The target is MepB, a protein from Leptospira; the sequence used here may represent a single domain of it. Its binding site combines several strands with neighbouring loops and presents both hydrophobic and positively charged side chains.

Target sequence: MLKNGMNNIISLPESLSKVNLLFSKNCNIEIKSYQLERESLDYNAALFNLDKKQAIFRLAKITPKKIGFFVTLWKRNKRGITVPFDKNDDIDLIIIEVRKLNRIGHFVFSKSLLIEKGIITSKNEGKRGFRIYPPWESPSSKQAIVSQNWQSLYFFEHGKMDIDDSVRLKNFLF

Starting design, a 73-residue minibinder: MARRRRKMTPEERKRVLELSAKLYDKGEDEIINKLINLAANGLIQDKEYFEAFAEKYGEKSGLKESDFEEVLR

The predicted pose of the binder on its target:
Amino acid sequence: MLKNGMNNIISLPESLSKVNLLFSKNCNIEIKSYQLERESLDYNAALFNLDKKQAIFRLAKITPKKIGFFVTLWKRNKRGITVPFDKNDDIDLIIIEVRKLNRIGHFVFSKSLLIEKGIITSKNEGKRGFRIYPPWESPSSKQAIVSQNWQSLYFFEHGKMDIDDSVRLKNFLF
Amino acid sequence: MARRRRKMTPEERKRVLELSAKLYDKGEDEIINKLINLAANGLIQDKEYFEAFAEKYGEKSGLKESDFEEVLR
């Protein structure tokens, strides 16, 4: 059964091709249904399913004058007001793609992790955007290094995954 | 309310994200939340509205008003 907004599998938008390869090559899971989000500050923003998991997809943007990337992560509530995602939202994963020159990678975060980090609302209001640092960045501030350290545990670089990375990715899904 | 719904250009979006990163490095999550809300509702392009925003939050953030004004270029 196709979800609302789904195109057929063979016409998966190019913006989702690399994240689809990540899961098809390493987990034998294809993106079979998706919905593009039209009003996001990231035109590549999407919702999709990975088997029984629901994923939020974002493309982070390079910040030219500062090392690292910035990503927005928000929705509209019933009143049309922008809010962070919430622990009660029907999402399991938050997947963020980063690209710099020839390097492409994905962070695969769980909802519970981002609650712990204060990004997804639980007892305290979350954030509508945050900094993200793939391992190929060399930030010098303590706050950026701390962020990079925990984020790197959930990072997978296109074209550089070994069997341990594949097992690690599967463990996030299963 | 659907006013201010036009899409930002890639350049406008880049400037919003650059300001957001500067604010994030200053720990100004509340100002970022307001900036993202302005952008999502198309109010960034309302010069009068954004200049009031920049005046209100410029000094509080530890950034210069010119950092905010760059978004309007």
């Amino acid at each position: 059964m196709l979800k609302n907004g789904m195109n057929n599998i063979i016409s998966l938008p190019e913006s989702l091709s690399k994240v689809n390869l990540l899961f098809s090559k390493n987990c034998n899971i294809e993106i079979k249904s998706y919905q593009l989000e039209r009003e996001s500050l990231d035109y590549n923003a999407a919702l999709f399913n990975l088997d029984k998991k629901q994923a939020i997809f974002r493309l982070a943007k390079i910040t030219p004058k500062k090392i690292g990337f910035f990503v927005t992560l928000w929705k509209r509530n019933k009143r049309g007001i922008t809010v962070p995602f919430d622990k009660n939202d029907d999402i399991d994963l938050i997947i963020i793609e980063v690209r710099k020159l020839n390097r492409i990678g994905h962070f695969v975060f769980s909802k519970s992790l981002l609650i712990e980090k204060g990004i997804i609302t639980s007892k305290n209001e979350g954030k509508r955007g945050f900094r993200i640092y793939p391992p190929w960045e060399s930030p010098s501030s303590k706050q950026a290094i701390v962020s990079q350290n925990w984020q790197s545990l959930y990072f997978f670089e296109h074209g550089k995954m070994d069997i341990d990375d594949s097992v690690r990715l599967k463990n996030f899904l299963f | 309310m659907a006013r201010r719904r036009r899409k930002m250009t890639p350049e406008e979006r880049k400037r919003v994200l650059e300001l957001s990163a500067k604010l994030y490095d200053k720990g100004e999550d509340e100002i970022i939340n307001k900036l993202i809300n302005l952008a999502a509702n198309g109010l960034i392009q309302d010069k009068e509205y954004f200049e009031a925003f920049a005046e209100k939050y410029g000094e509080k953030s530890g950034l210069k008003e010119s950092d905010f004004e760059e978004v309007l270029r």

The binder docks mainly through two helices. Helix 1 lies against target L41, Y43, F70, R131 and the loop around P64, while helix 2 meets target W74, R76, T82, K127 and R128. All structures and effects on binding described here come from computation, not experiment. Replacements always refer to binder residues.

The first design, K14→Q in helix 1, is predicted to improve binding. The lysine rests against target P64, whereas the glutamine forms a hydrogen bond to the backbone of target I62. A neutral amide probably suits this loop because it can pair with an exposed peptide group without bringing more positive charge near the target's lysines. Q14 is carried forward.

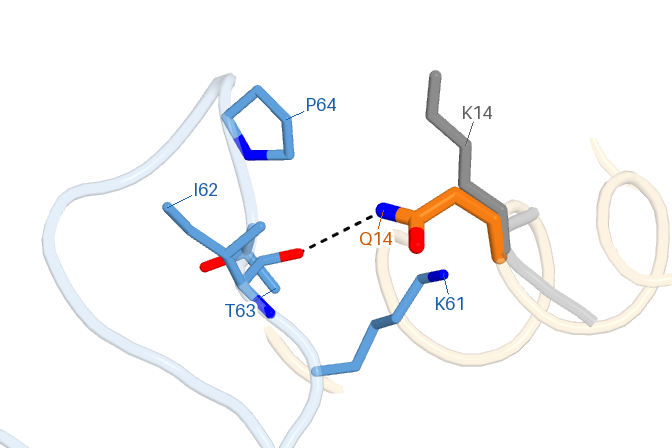
K14→Q beside target K61, I62, T63 and P64, with the old side chain in gray, the new one in orange and target residues in blue. In every panel, a dashed line is a polar contact in that particular model; the description keeps to bonds found in a majority of the models.

With I36→N/N37→D in helix 2, predicted binding is impaired relative to the best design so far. I36 had packed against target L41, W74 and R128, and N37 had hydrogen-bonded to target T82. The variant cannot be placed reliably. Putting a polar group against a largely hydrophobic patch is a plausible cause, but the two replacements cannot be judged separately, and neither is kept.

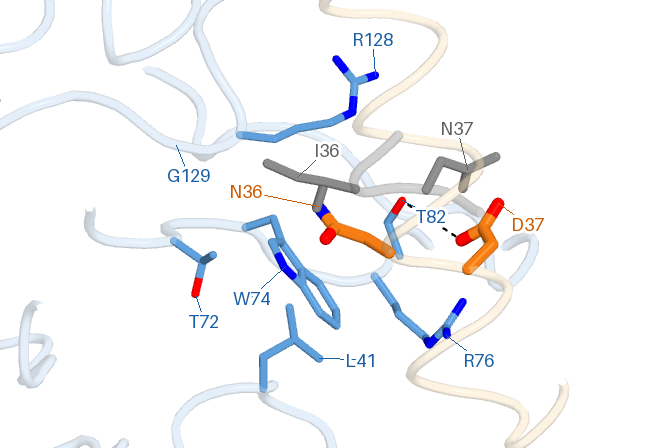
I36→N/N37→D near target L41, W74, T82 and R128.

L17→Q/E70→Q is predicted to impair binding and is set aside. L17 in helix 1 lies against target K61 and F70, while binder E70 in helix 4 only grazes target K65. No dependable model of the new complex emerges. The loss of leucine's hydrophobic packing seems the likelier explanation, though this pair does not isolate it.

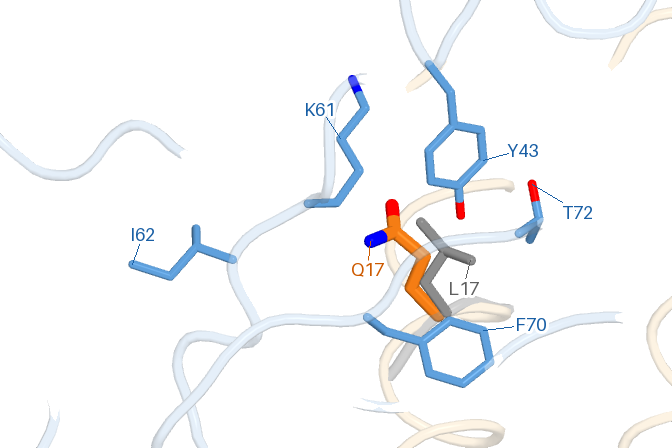
L17→Q among target Y43, K61, F70 and T72.

For E18→N/N37→E, the prediction is improved binding. In helix 1, E18 had packed against target T63, and N18 merely brushes that loop. In helix 2, E37 retains a hydrogen bond to target T82, adds one to its backbone and packs against I81 and T82. Glutamate's extra reach may let it engage this strand more fully, although either replacement could contribute. Both are carried forward.

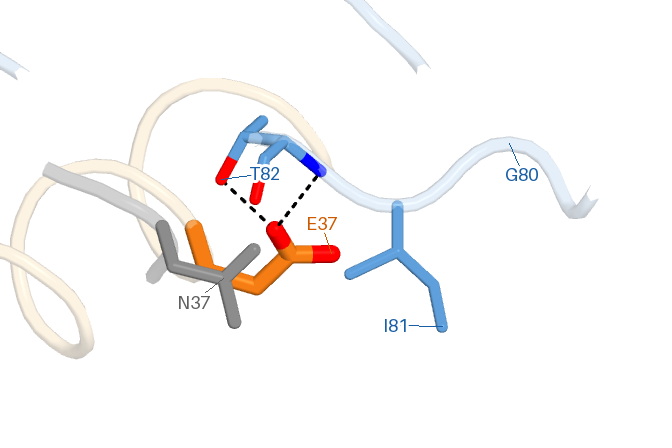
N37→E beside target G80, I81 and T82.

The combination R13→A/Q14→K, both in helix 1, is predicted to impair binding greatly. Alanine gives up the arginine's packing on target L41 and Y43, and lysine returns to P64 in place of the hydrogen bond to I62. Contacts also shift elsewhere: target F70 loses binder A21 and Y24 and gains I32 and I36. Reversing the earlier replacement at position 14 probably contributes, but the share due to A13 is unclear. The pair is dropped.

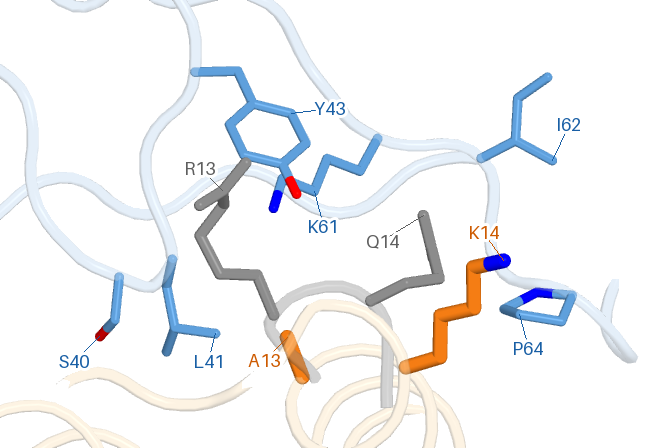
R13→A/Q14→K near target L41, Y43, I62 and P64.

A large impairment of binding is predicted for Y24→V, which is discarded. This helix 1 tyrosine spreads across target F70, K127, F130 and R131, and with valine the binder's position becomes uncertain. A short, branched side chain presumably cannot cover the surface that the broad ring does.

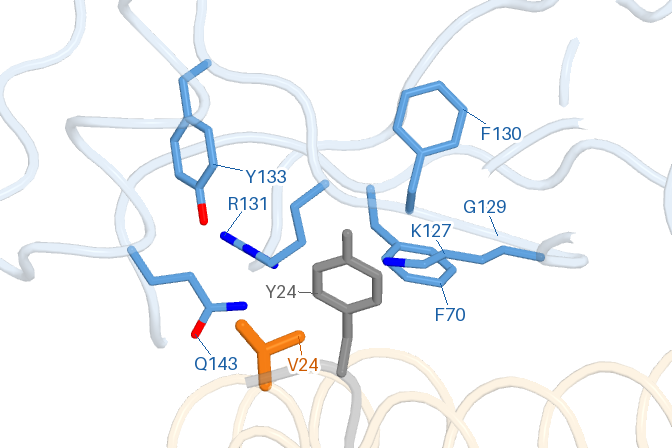
Y24→V facing target F70, K127, F130 and R131.

L17→Y is predicted to impair binding severely. Tyrosine keeps the leucine's contacts with target K61 and F70, reaches L41 and hydrogen-bonds to T72, but binder M8 loses its backbone hydrogen bond to target Y43. The larger ring may displace the neighbouring part of the binder, so added contacts need not mean a better fit. Leucine stays.

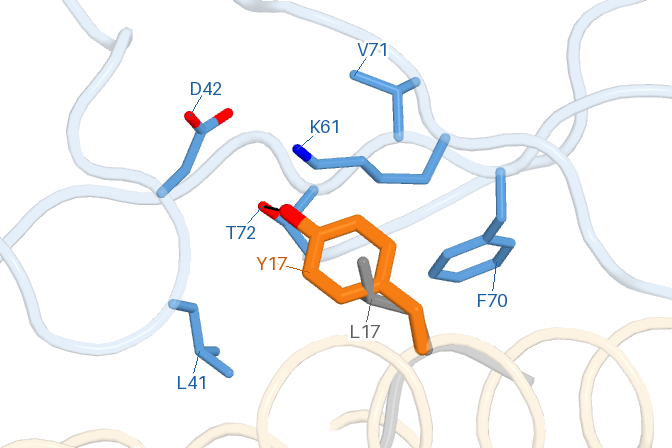
L17→Y among target L41, K61, F70 and T72.

Changing helix 2 by I32→L improves predicted binding. Isoleucine makes no consistent contact with the target, while leucine packs against target F70. The two are the same size, but leucine branches farther from the backbone, which may bring its methyl groups to the ring and also suits a helix. L32 joins the best design so far.

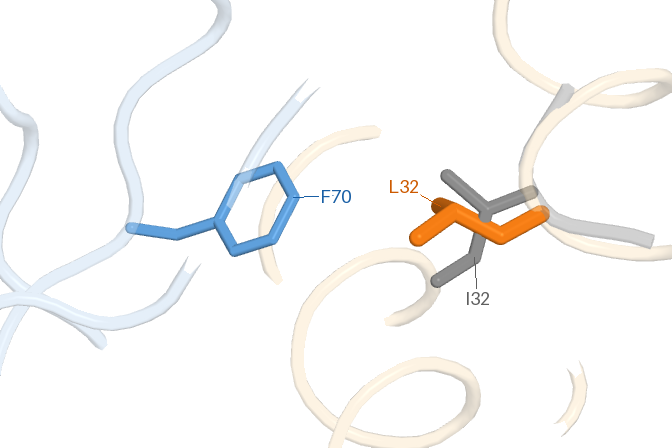
I32→L next to target F70.

Y24→F/E70→K leaves predicted binding essentially unchanged. Phenylalanine preserves the packing on target F70, G129, F130 and R131, though not on K127, and binder position 70 has no steady contact with either side chain. A few contacts elsewhere lapse, including the salt bridge from binder D25 to target K66. Set beside the valine result, this suggests that the ring at position 24 matters more than its hydroxyl. Neither replacement is adopted.

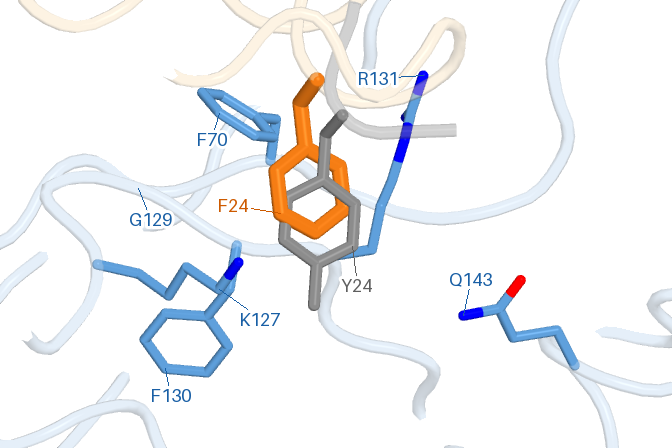
Y24→F against target F70, G129, F130 and R131.

In helix 2, N33→Y is predicted to impair binding sharply. Asparagine both packs against target R128 and hydrogen-bonds to it, whereas the tyrosine variant yields no trustworthy arrangement of the two proteins. The ring may be too bulky for a place occupied by a small amide, and N33 remains.

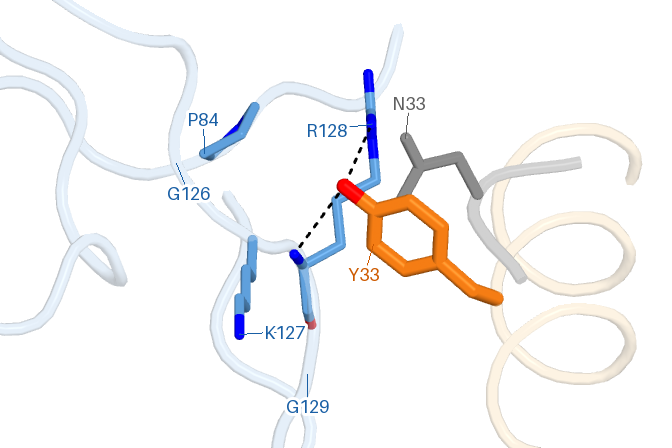
N33→Y beside target K127, R128 and G129.

E28→R, in the loop between helices 1 and 2, is predicted to improve binding and is carried forward. Neither side chain touches the target consistently, so the contacts do not explain the gain.

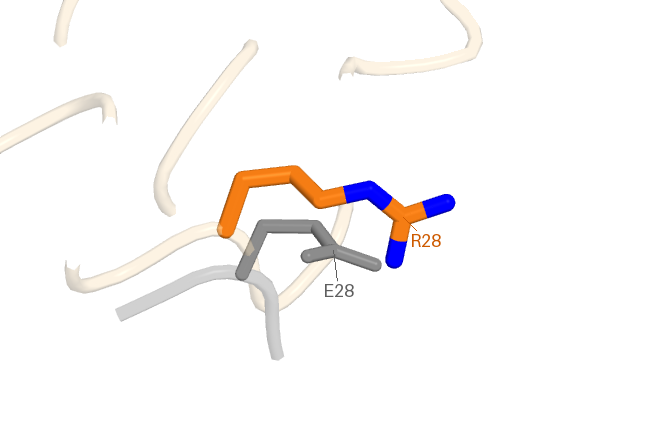
E28→R, with no target residue close enough to be drawn.

With N33→K, the model predicts impaired binding. Lysine still packs against target R128, but the hydrogen bond is gone and two positive charges now sit close together. Binder D29 also loses its salt bridge to target K127, and E37 its packing on I81 and T82. Together with the tyrosine result, this suggests that the position needs a compact, uncharged hydrogen-bonding group. Asparagine is retained.

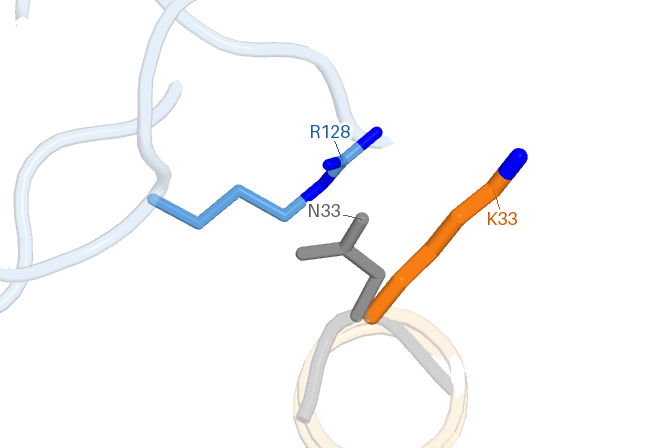
N33→K next to target R128.

D25→E in helix 1 is predicted to impair binding substantially. Both acids pack against target K66 and form salt bridges with K66 and R131, so the local contacts do not account for the loss. Binder R5 does come near the like charge of target R76, which may indicate that the extra methylene shifts the binder. D25 stays.

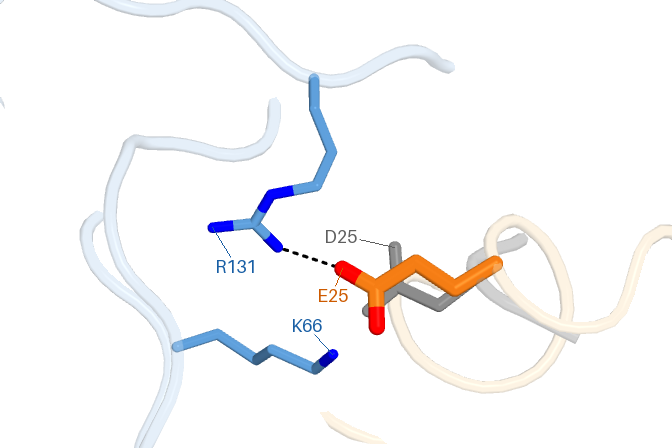
D25→E with target K66 and R131.

Predicted binding improves with R13→A/Y49→E. Alanine again gives up the packing on target L41 and Y43, and position 49 in helix 3 has no steady target contact before or after. However, binder M8 gains packing on L41 and a backbone hydrogen bond to Y43, and P10 settles against Y43. The smaller residue may let this segment approach the target, though a role for E49 cannot be excluded. R13 is evidently dispensable in this setting, and both replacements are kept.

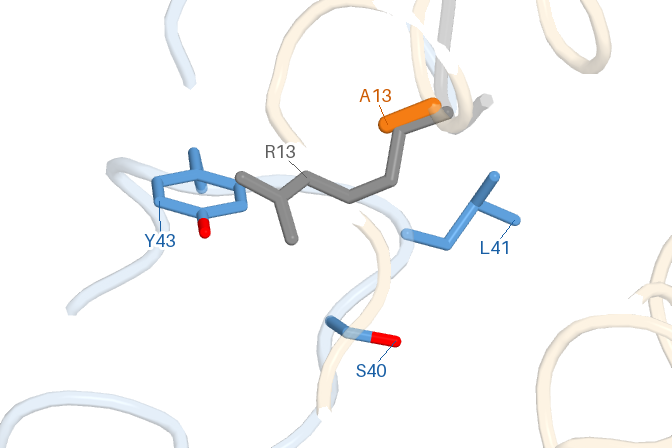
R13→A near target S40, L41 and Y43.

S20→E is predicted to impair binding heavily and is not kept. The small helix 1 serine sits against target F70, and the glutamate variant has no reliably modelled binding position. A longer, charged side chain would probably crowd the ring and be costly to shield from water.

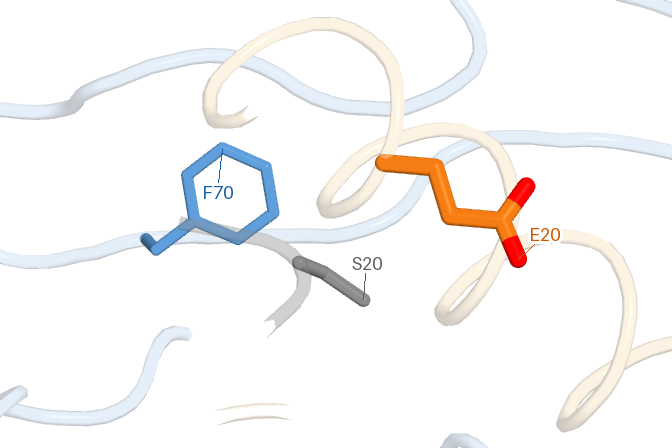
S20→E beside target F70, with the variant overlaid on the earlier design's pose.

The best design overall carries R13→A/K14→Q/E18→N/E28→R/I32→L/N37→E/Y49→E. It is predicted to bind far better than the starting design, and its interface is modelled with confidence.

Final sequence: MARRRRKMTPEEAQRVLNLSAKLYDKGRDEILNKLIELAANGLIQDKEEFEAFAEKYGEKSGLKESDFEEVLR

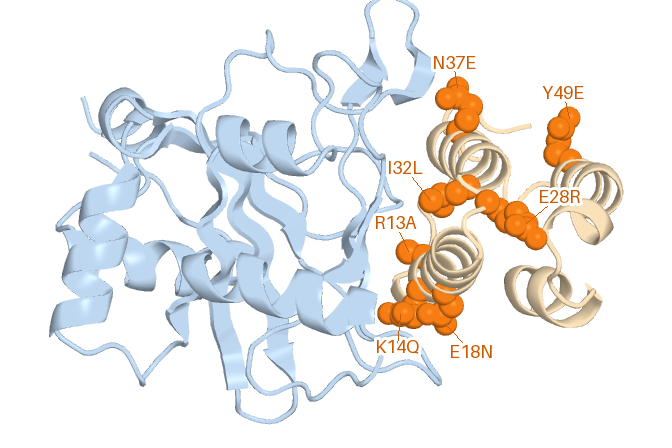
The final complex, with the target in pale blue, the binder in pale orange and side chains that differ from the start as orange spheres.

For this target, the predictions favor a closely fitted surface around target F70: leucine at binder position 17, a small residue at 20 and an aromatic ring at 24. Leucine is also preferred to isoleucine at 32, although its contact with F70 is not evident in the final model. Nearby, binder I36 and A40 cover target W74, while M8 and P10 lie along the target loop bearing L41 and Y43.

Around this core, the models favor polar groups of the appropriate length. These are binder Q14 for the backbone of target I62, D25 for R131, N33 for R128 and, on the evidence of a paired replacement, E37 for T82. Binder D29 and N41 maintain further links to target K127 and R76. The predictions argue against tyrosine at 17, a long acid at 20, loss of the ring at 24, lengthening the acid at 25, and bulk or positive charge at 33. Polar replacements at 17 and 36 are also suspect, though they were examined only in pairs.